A proline in a short loop between two strands is the landmark of this site on the anaphase-promoting complex subunit 4 WD40 domain-containing protein of Ciona intestinalis. An 80-residue minibinder rests its helix against that loop and pairs its first strand with the target's last. All structures and outcomes here are predictions, with no laboratory measurement of binding behind them.

Target sequence: MGPSVGVIRTMCATSTWVAVGFSSGVISIIDIRMGPILRMWQAHDSDITTSCLISPTNFLTASMDQTVAHWETTSTTPRMVYRPITEPVTTVRTYHTEIVSSSSSNRINIHRLLNTDFQNGKVGLDKPTAVTKLRSETLKGTLSTFRILPMKRQLLVSSDSGAISLLA

Starting binder: SFFLSQKFFAYVSDLESVELKISRSKDSDSGDEIAELIITFKEKGKIRKLRLRYDSSNLPDDLPDIQSFVDYLRALIRSR

Computed backbone of the complex, before any changes:
Amino acid sequence: MGPSVGVIRTMCATSTWVAVGFSSGVISIIDIRMGPILRMWQAHDSDITTSCLISPTNFLTASMDQTVAHWETTSTTPRMVYRPITEPVTTVRTYHTEIVSSSSSNRINIHRLLNTDFQNGKVGLDKPTAVTKLRSETLKGTLSTFRILPMKRQLLVSSDSGAISLLA
Amino acid sequence: SFFLSQKFFAYVSDLESVELKISRSKDSDSGDEIAELIITFKEKGKIRKLRLRYDSSNLPDDLPDIQSFVDYLRALIRSR
């Protein structure tokens, strides 16, 4: 088997760069105007599932390795690592100062977005401020993905059974 | 913080359409544009509408995000 980053799982972009997340856990940063790969590194230990922008220079990635990592585009060292619970993270989004993520067991996890670099000795240990299980009366089937409604503190969640639910 | 109580439930197979209407209140106190997201769906054989209103002085700057959300919902409808 030769070197392979796997398949593309997720992308997030600004007008100047694209971050590409791969099934191998690799992130690639690509210059949109010029096209070359600016950086490529082993960011996660497993499949990257989703990504989202925080700012023109910062983004998050979620992974089957049970973490959400916060990156700045010029660095290959994460600014912060969040571990919601000990389960794969399937979707991550941000809303203002909060990180909202989903885990494989139909749980929605909320962290406060930290604006500092790595905390001493606590990488990957930041706990969620809330974890909510979506029971069958709220969402039929296994949680697939969610979106935060723009400018609203509301979630549209969807499942593998084709169900959707608006949570507020 | 987020409250996660269900306000709406449907199956994607019952979604009919998504429409985004943009209007502007002329000479209003706010002066803001108004966007209304209208989701049409079947519920027990009846056509129902869920309406989500956006009033924001920054609406022109936020419109791309709202449109992206509309595009996402429309893609869900097409993929079934």

Every mutation is made in the binder, and each round is compared with the working design, the best one so far.

Round 1 tries p.Tyr72Ile in the helix, where the tyrosine lies against target Arg147. The variant ranks lower and is set aside. No reliable bound structure emerges, so we can only infer that a short, branched side chain is a poor substitute for a ring beside arginine.

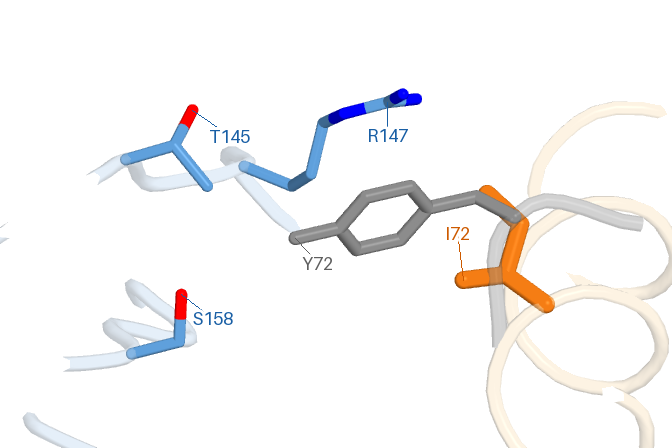
The site of p.Tyr72Ile, with the old side chain in gray, the new one in orange, and target Thr145, Arg147 and Ser158 in blue. In every panel, a dashed line is a polar contact in that particular model; some don't hold up in repeat predictions, and the text doesn't count them.

Round 2 makes p.Ile66Asn, replacing a helix residue that rests on the landmark proline, target Pro150. The design ranks far worse and is dropped. Its placement on the target is uncertain, but a polar amide is probably ill suited to covering proline's nonpolar ring.

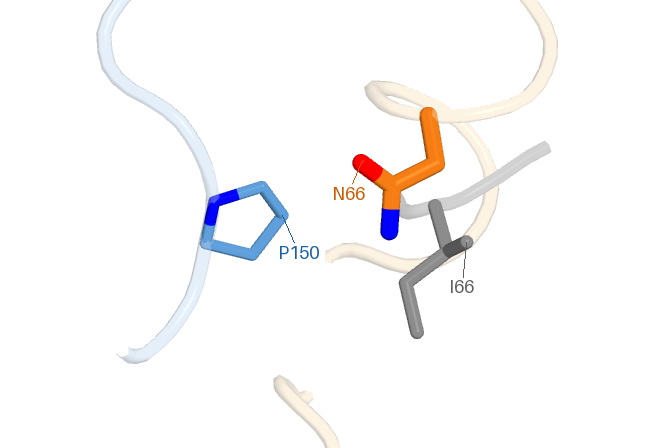
Binder p.Ile66Asn beside target Pro150.

In round 3, p.Ser56Ala alters a fourth-strand serine that has no consistent contact with the target. It is predicted to bind more weakly, so serine stays. Again there is no dependable model of the complex, and the contacts offer no explanation.

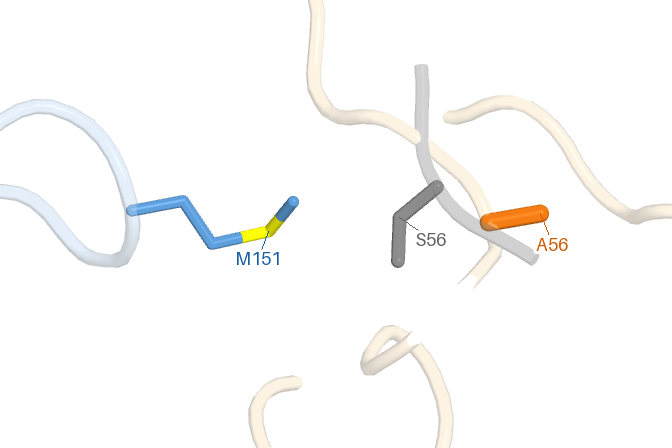
Binder p.Ser56Ala, shown with target Met151.

Round 4 introduces p.Tyr54Glu on the same strand, where the ring leans on target Pro150 and Lys152. This is expected to enhance affinity, and it enters the working design. Glu54 lies against target Met151, while binder Leu37 gains contact with target Leu149 and binder Arg53 loses a hydrogen bond to target Lys152. A slimmer, acidic side chain may suit a loop that carries lysine and arginine.

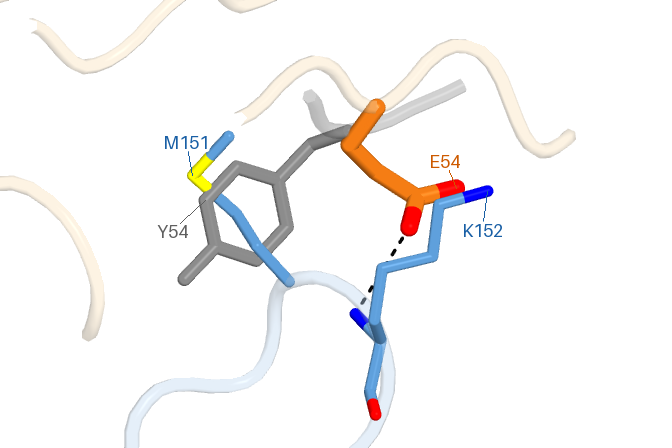
Binder p.Tyr54Glu near target Met151 and Lys152, with the old binder laid onto the new pose.

Round 5 tests p.Ser68Glu at a helix position that only grazes target Arg147. The ranking is essentially unchanged, and serine is retained. The glutamate does form a salt bridge with target Arg93, but the cost of taking water away from both charges may cancel the benefit.

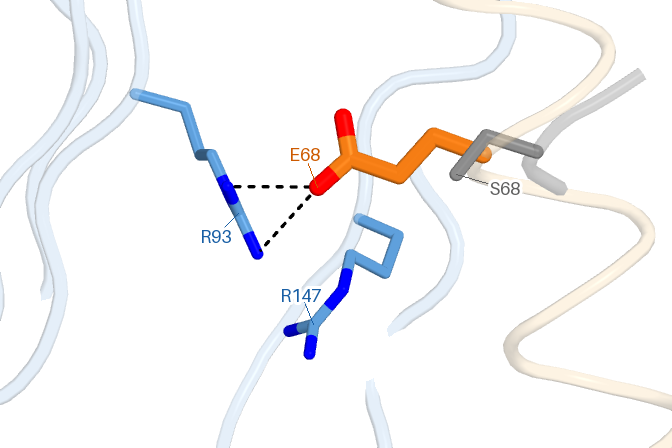
Binder p.Ser68Glu with target Arg93 and Arg147.

Round 6 moves to the binder's N-terminal loop with p.Phe3Leu. The phenylalanine's backbone hydrogen-bonds to that of target Ala168. The mutation is expected to reduce affinity and is not kept. Leu3 makes no lasting contact, which suggests that the side chain here influences how the main chain sits.

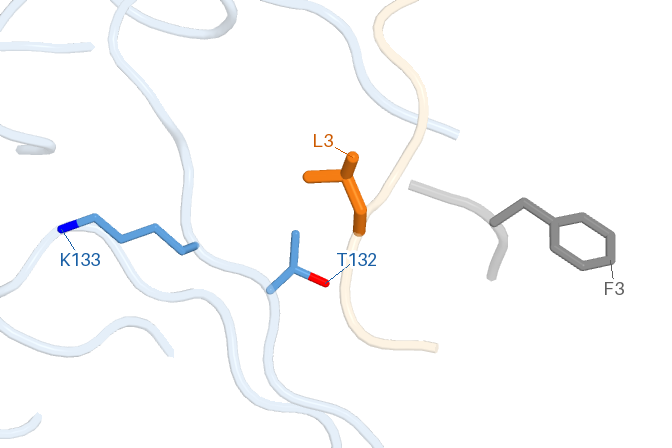
Binder p.Phe3Leu with target Thr132 and Lys133, the old binder superimposed on the new pose.

In round 7, p.Glu54Ser shortens the residue lying against target Met151. The variant ranks lower, so glutamate remains. Serine still touches Met151, but binder Asp62 loses a hydrogen bond to target His96, and binder Gln6 loses packing against target Ser165 and Leu167. Glutamate's advantage thus seems to involve its charge or reach, beyond simply being smaller than tyrosine.

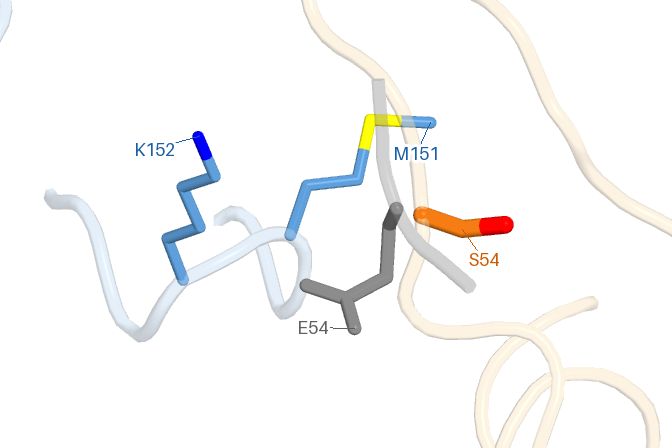
Binder p.Glu54Ser beside target Met151 and Lys152.

Round 8 makes p.Asp62Glu in the helix. In the working design, this aspartate hydrogen-bonds to target Tyr95 and His96 and nestles against Tyr95 and Pro150. The longer acid is predicted to bind more weakly and is discarded. It keeps both hydrogen bonds and the proline contact but no longer packs against Tyr95. Since the charge is the same, length is the likely issue.

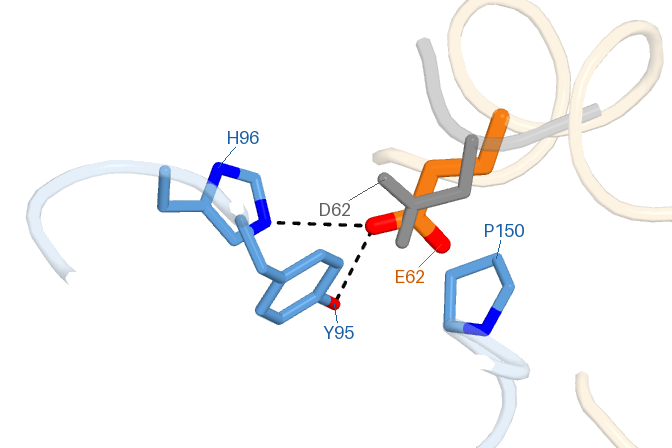
Binder p.Asp62Glu among target Tyr95, His96 and Pro150.

Round 9 tries p.Phe3Gly, removing the side chain from the loop residue whose backbone bonds to target Ala168. It ranks higher and becomes the working design. The backbone bond survives, and binder Phe2 gains contact with target Gln154, although binder Leu4 and Gln6 let go of target Leu167. Glycine's flexibility may let the loop settle in a way that neither phenylalanine nor leucine allows.

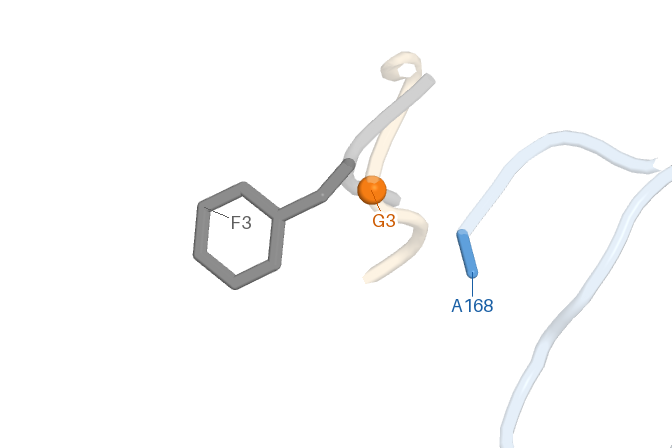
Binder p.Phe3Gly next to target Ala168.

Round 10 places p.Phe8Leu in the first strand, where phenylalanine both pairs with the backbone of target Leu166 and packs against that residue. The result ranks worse, and Phe8 stays. Leucine merely brushes target Ile164 and Ser165, and the backbone bond is gone. The broad ring probably helps hold the paired strands together.

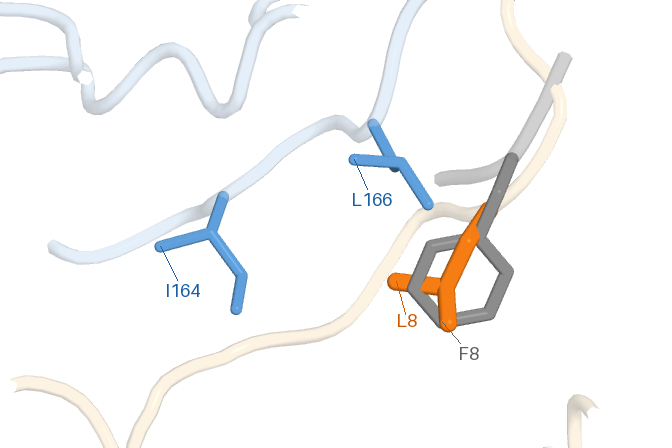
Binder p.Phe8Leu with target Ile164 and Leu166.

Round 11 combines p.Lys7Thr, p.Phe9His, p.Ala10Ser and p.Leu52Val. In the first strand, Lys7 pairs with target Leu166 and touches Ala168, Phe9 lies on target Lys140 and Ala163, and Ala10 pairs with target Ile164. Leu52, in the fourth strand, only skims target Leu149, Met151, Gln154 and Leu166. The combination is predicted to bind more tightly, and all four mutations are carried forward.

Thr7 and Ser10 preserve the backbone pairing. Thr7 adds a hydrogen bond to the main chain of target Leu166, His9 bonds to target Ser165 and the main chain of Ile164, and Val52 settles on target Leu149 and Met151. Extra polar links between the strands plausibly outweigh some lost packing, but no single mutation can be credited.

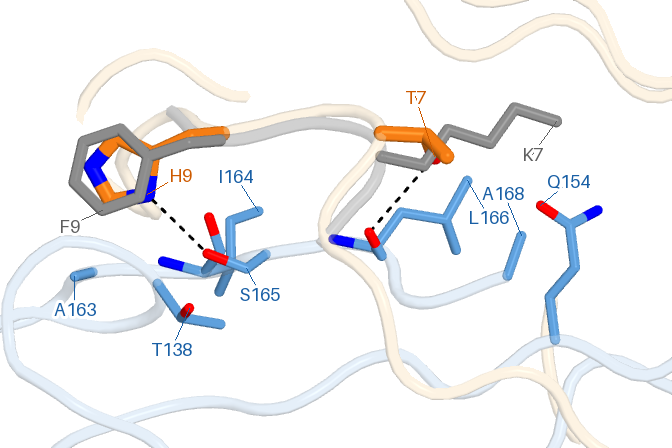
Binder p.Phe9His and p.Lys7Thr with target Thr138, Gln154, Ala163, Ile164, Ser165, Leu166 and Ala168.

In round 12, p.Asp62Arg reverses the charge of the residue that meets target Tyr95, His96 and Pro150. The design ranks far lower and is rejected. Arginine loses all these contacts and makes only glancing contact with target Met151, while binder Glu54 loses a hydrogen bond to the backbone of target Lys152. Taken with the glutamate result, this suggests a niche sized for a short acid.

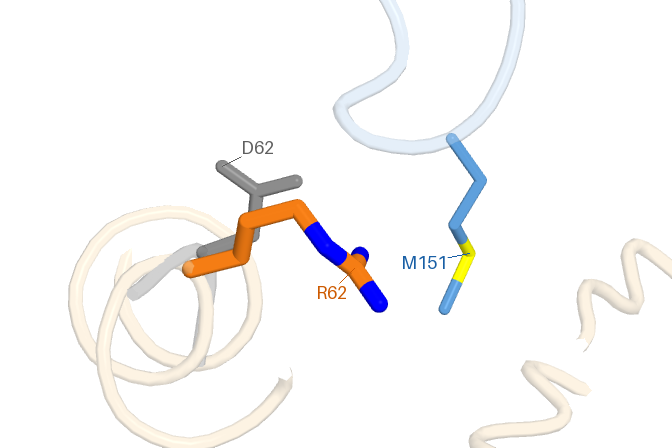
Binder p.Asp62Arg near target Met151, with the old binder overlaid on the new pose.

Round 13 pairs p.Phe41Met with p.Tyr72Trp. Phe41, in the third strand, touches target Ile164, and Tyr72 lies against target Arg147. The pair is expected to reduce affinity greatly, and neither is kept. Met41 has no stable contact, whereas Trp72 reaches target Arg147 and Leu156. Farther off, binder Phe2 leaves target Tyr95, Glu98 and Val100. That disturbance may account for the drop, though we cannot tell which mutation causes it.

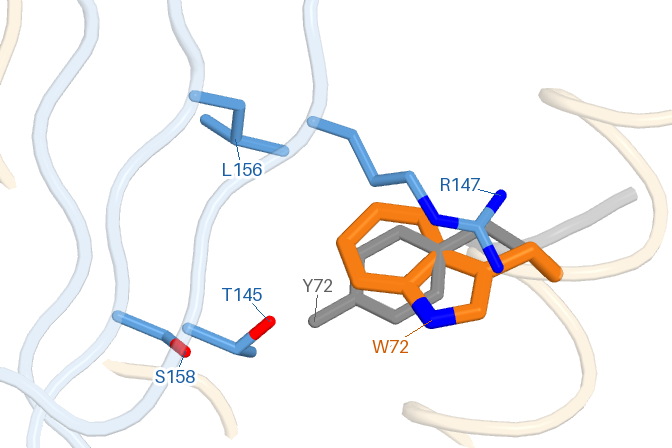
Binder p.Tyr72Trp with target Thr145, Arg147, Leu156 and Ser158.

Round 14 tests p.Tyr11Asp at the end of the first strand, where tyrosine rests on target Ala163. It ranks about the same, leaving the working design as it is. Aspartate only lightly touches the target from Ser161 to Ile164, and binder His9 trades its hydrogen bonds for packing against target Ser165. The ring apparently contributes little here.

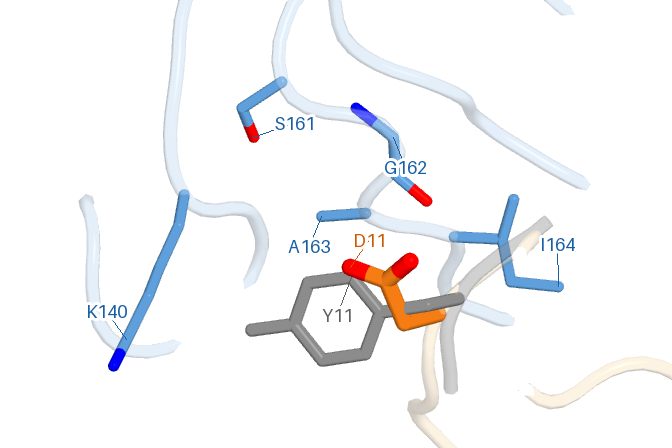
Binder p.Tyr11Asp with target Lys140, Ser161, Gly162, Ala163 and Ile164.

Round 15 brings together p.Leu4Gly, p.Thr7Lys, p.Val12Ile and p.Asp62Lys. Leu4 sits against target Ile110 and Thr132, Thr7 and Val12 bond to the backbones of target Leu166 and Gly162 respectively, and Asp62 engages target Tyr95, His96 and Pro150. This variant is predicted to bind much more weakly, and the set is dropped.

Gly4 exchanges packing for a backbone bond to target Ala168. Lys7 keeps the strand pairing without threonine's extra bond, Ile12 adds packing on target Gly162 and Ile164, and Lys62 scarcely reaches target Pro150. Round 12 makes the charge reversal a reasonable suspect, but its effect is not isolated here.

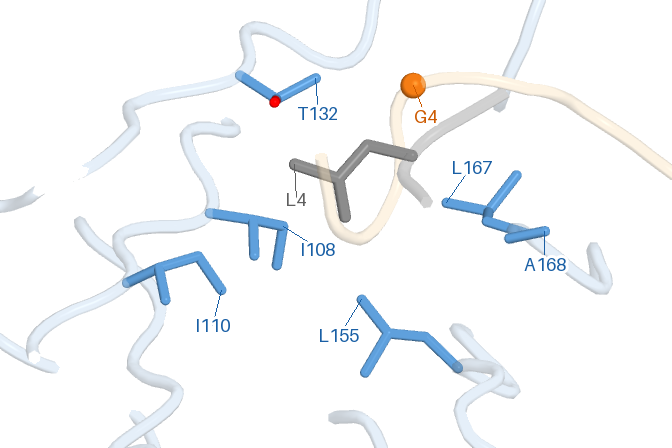
Binder p.Leu4Gly with target Ile108, Ile110, Thr132, Leu155, Leu167 and Ala168.

Round 16 joins p.Leu50His and p.Phe69Thr. Leu50, in the fourth strand, contacts target Leu166, while Phe69 in the helix covers target Arg147, Ile148, Leu149 and Leu156. The design ranks better, and both mutations join the working design. His50 hardly touches target Leu166. Thr69 still packs against target Arg147, Leu149 and Leu156, and now hydrogen-bonds to the backbone of Ile148. Binder Leu4 also gains contacts with target Ile108, Leu167 and Ala168. Satisfying a backbone group while retaining packing could explain the gain, although the two mutations are not tested separately.

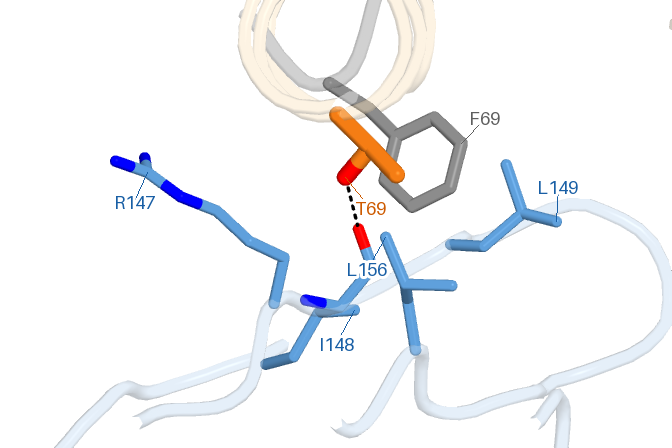
Binder p.Phe69Thr against target Arg147, Ile148, Leu149 and Leu156.

In round 17, p.Phe8Glu replaces a ring that now lies over target Ile164 and Leu166. The variant ranks lower and is not adopted. Glutamate retains the backbone bond and packing with Leu166 but loses Ile164. As with leucine, the likely problem is poorer coverage of this nonpolar patch, here with a charge placed beside it.

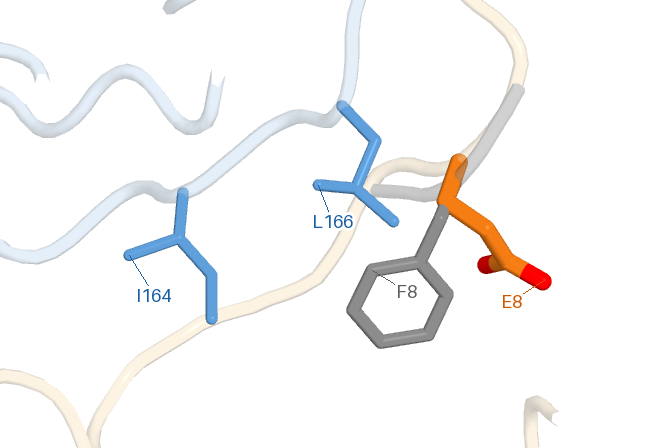
Binder p.Phe8Glu with target Ile164 and Leu166.

Round 18 applies p.Ser5Val, p.Ala35Asp, p.Leu37Ile and p.Ser68Asp. Ser5 pairs with the backbone of target Ala168, and Ser68 hydrogen-bonds to target Arg147. In the third strand, Ala35 touches target Met151, and Leu37 spans target Leu149 and Met151. The set is expected to reduce affinity sharply and is discarded.

Val5 keeps its backbone bond and Asp68 forms a salt bridge with target Arg147, but Asp35 nearly loses target Met151 and Ile37 gives up target Leu149. Poorer nonpolar packing may outweigh the new charge pair, though the blame cannot be assigned to one mutation.

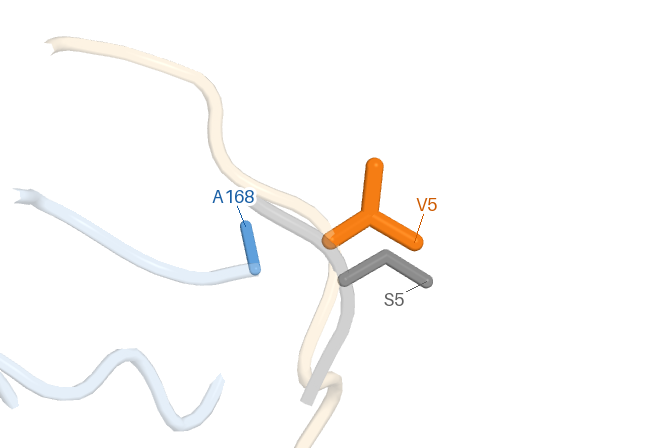
Binder p.Ser5Val beside target Ala168.

The best design overall is the one from round 16, which ranks far higher than the start and has a confidently modelled interface. It carries p.Phe3Gly, p.Lys7Thr, p.Phe9His, p.Ala10Ser, p.Leu50His, p.Leu52Val, p.Tyr54Glu and p.Phe69Thr.

Final binder: SFGLSQTFHSYVSDLESVELKISRSKDSDSGDEIAELIITFKEKGKIRKHRVREDSSNLPDDLPDIQSTVDYLRALIRSR

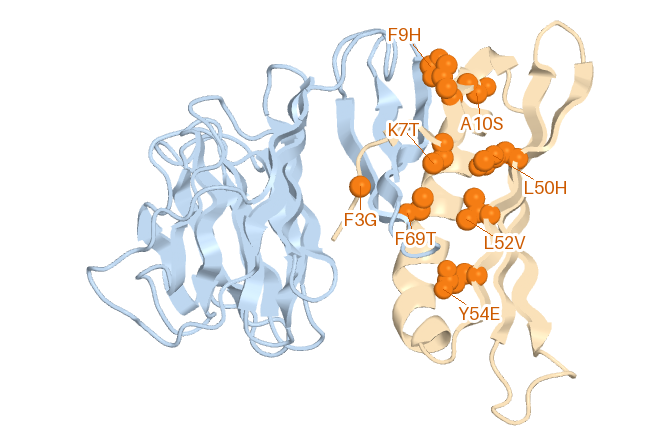
The whole final complex, with the target in pale blue, the binder in pale orange, and side chains that differ from the start as orange spheres.

What does this target want? The predictions favor a binder whose residues 3 to 12 make backbone bonds along target Gly162 to Ala168. Within that stretch they prefer glycine at position 3 and an aromatic ring at position 8, over target Ile164 and Leu166. Hydrogen-bonding side chains at binder positions 7 and 9 are supported as part of a group, and position 11 appears tolerant. Binder Phe2 and Leu4 supply nonpolar packing at the N-terminal end.

Around the target's proline loop, the predictions favor nonpolar Ile66 on target Pro150, the short acid Asp62 by target Tyr95, Glu54 beside target Met151 and Lys152, and the Tyr72 ring against target Arg147. Threonine at binder position 69 and nonpolar residues at 35, 37 and 52 also fit, on the evidence of combined mutations. The same predictions argue against a longer or positive side chain at binder position 62, a polar amide at 66, and loss of the ring at 8 or 72. They also give no reason to chase salt bridges from position 68, since neither design that forms one ranks higher.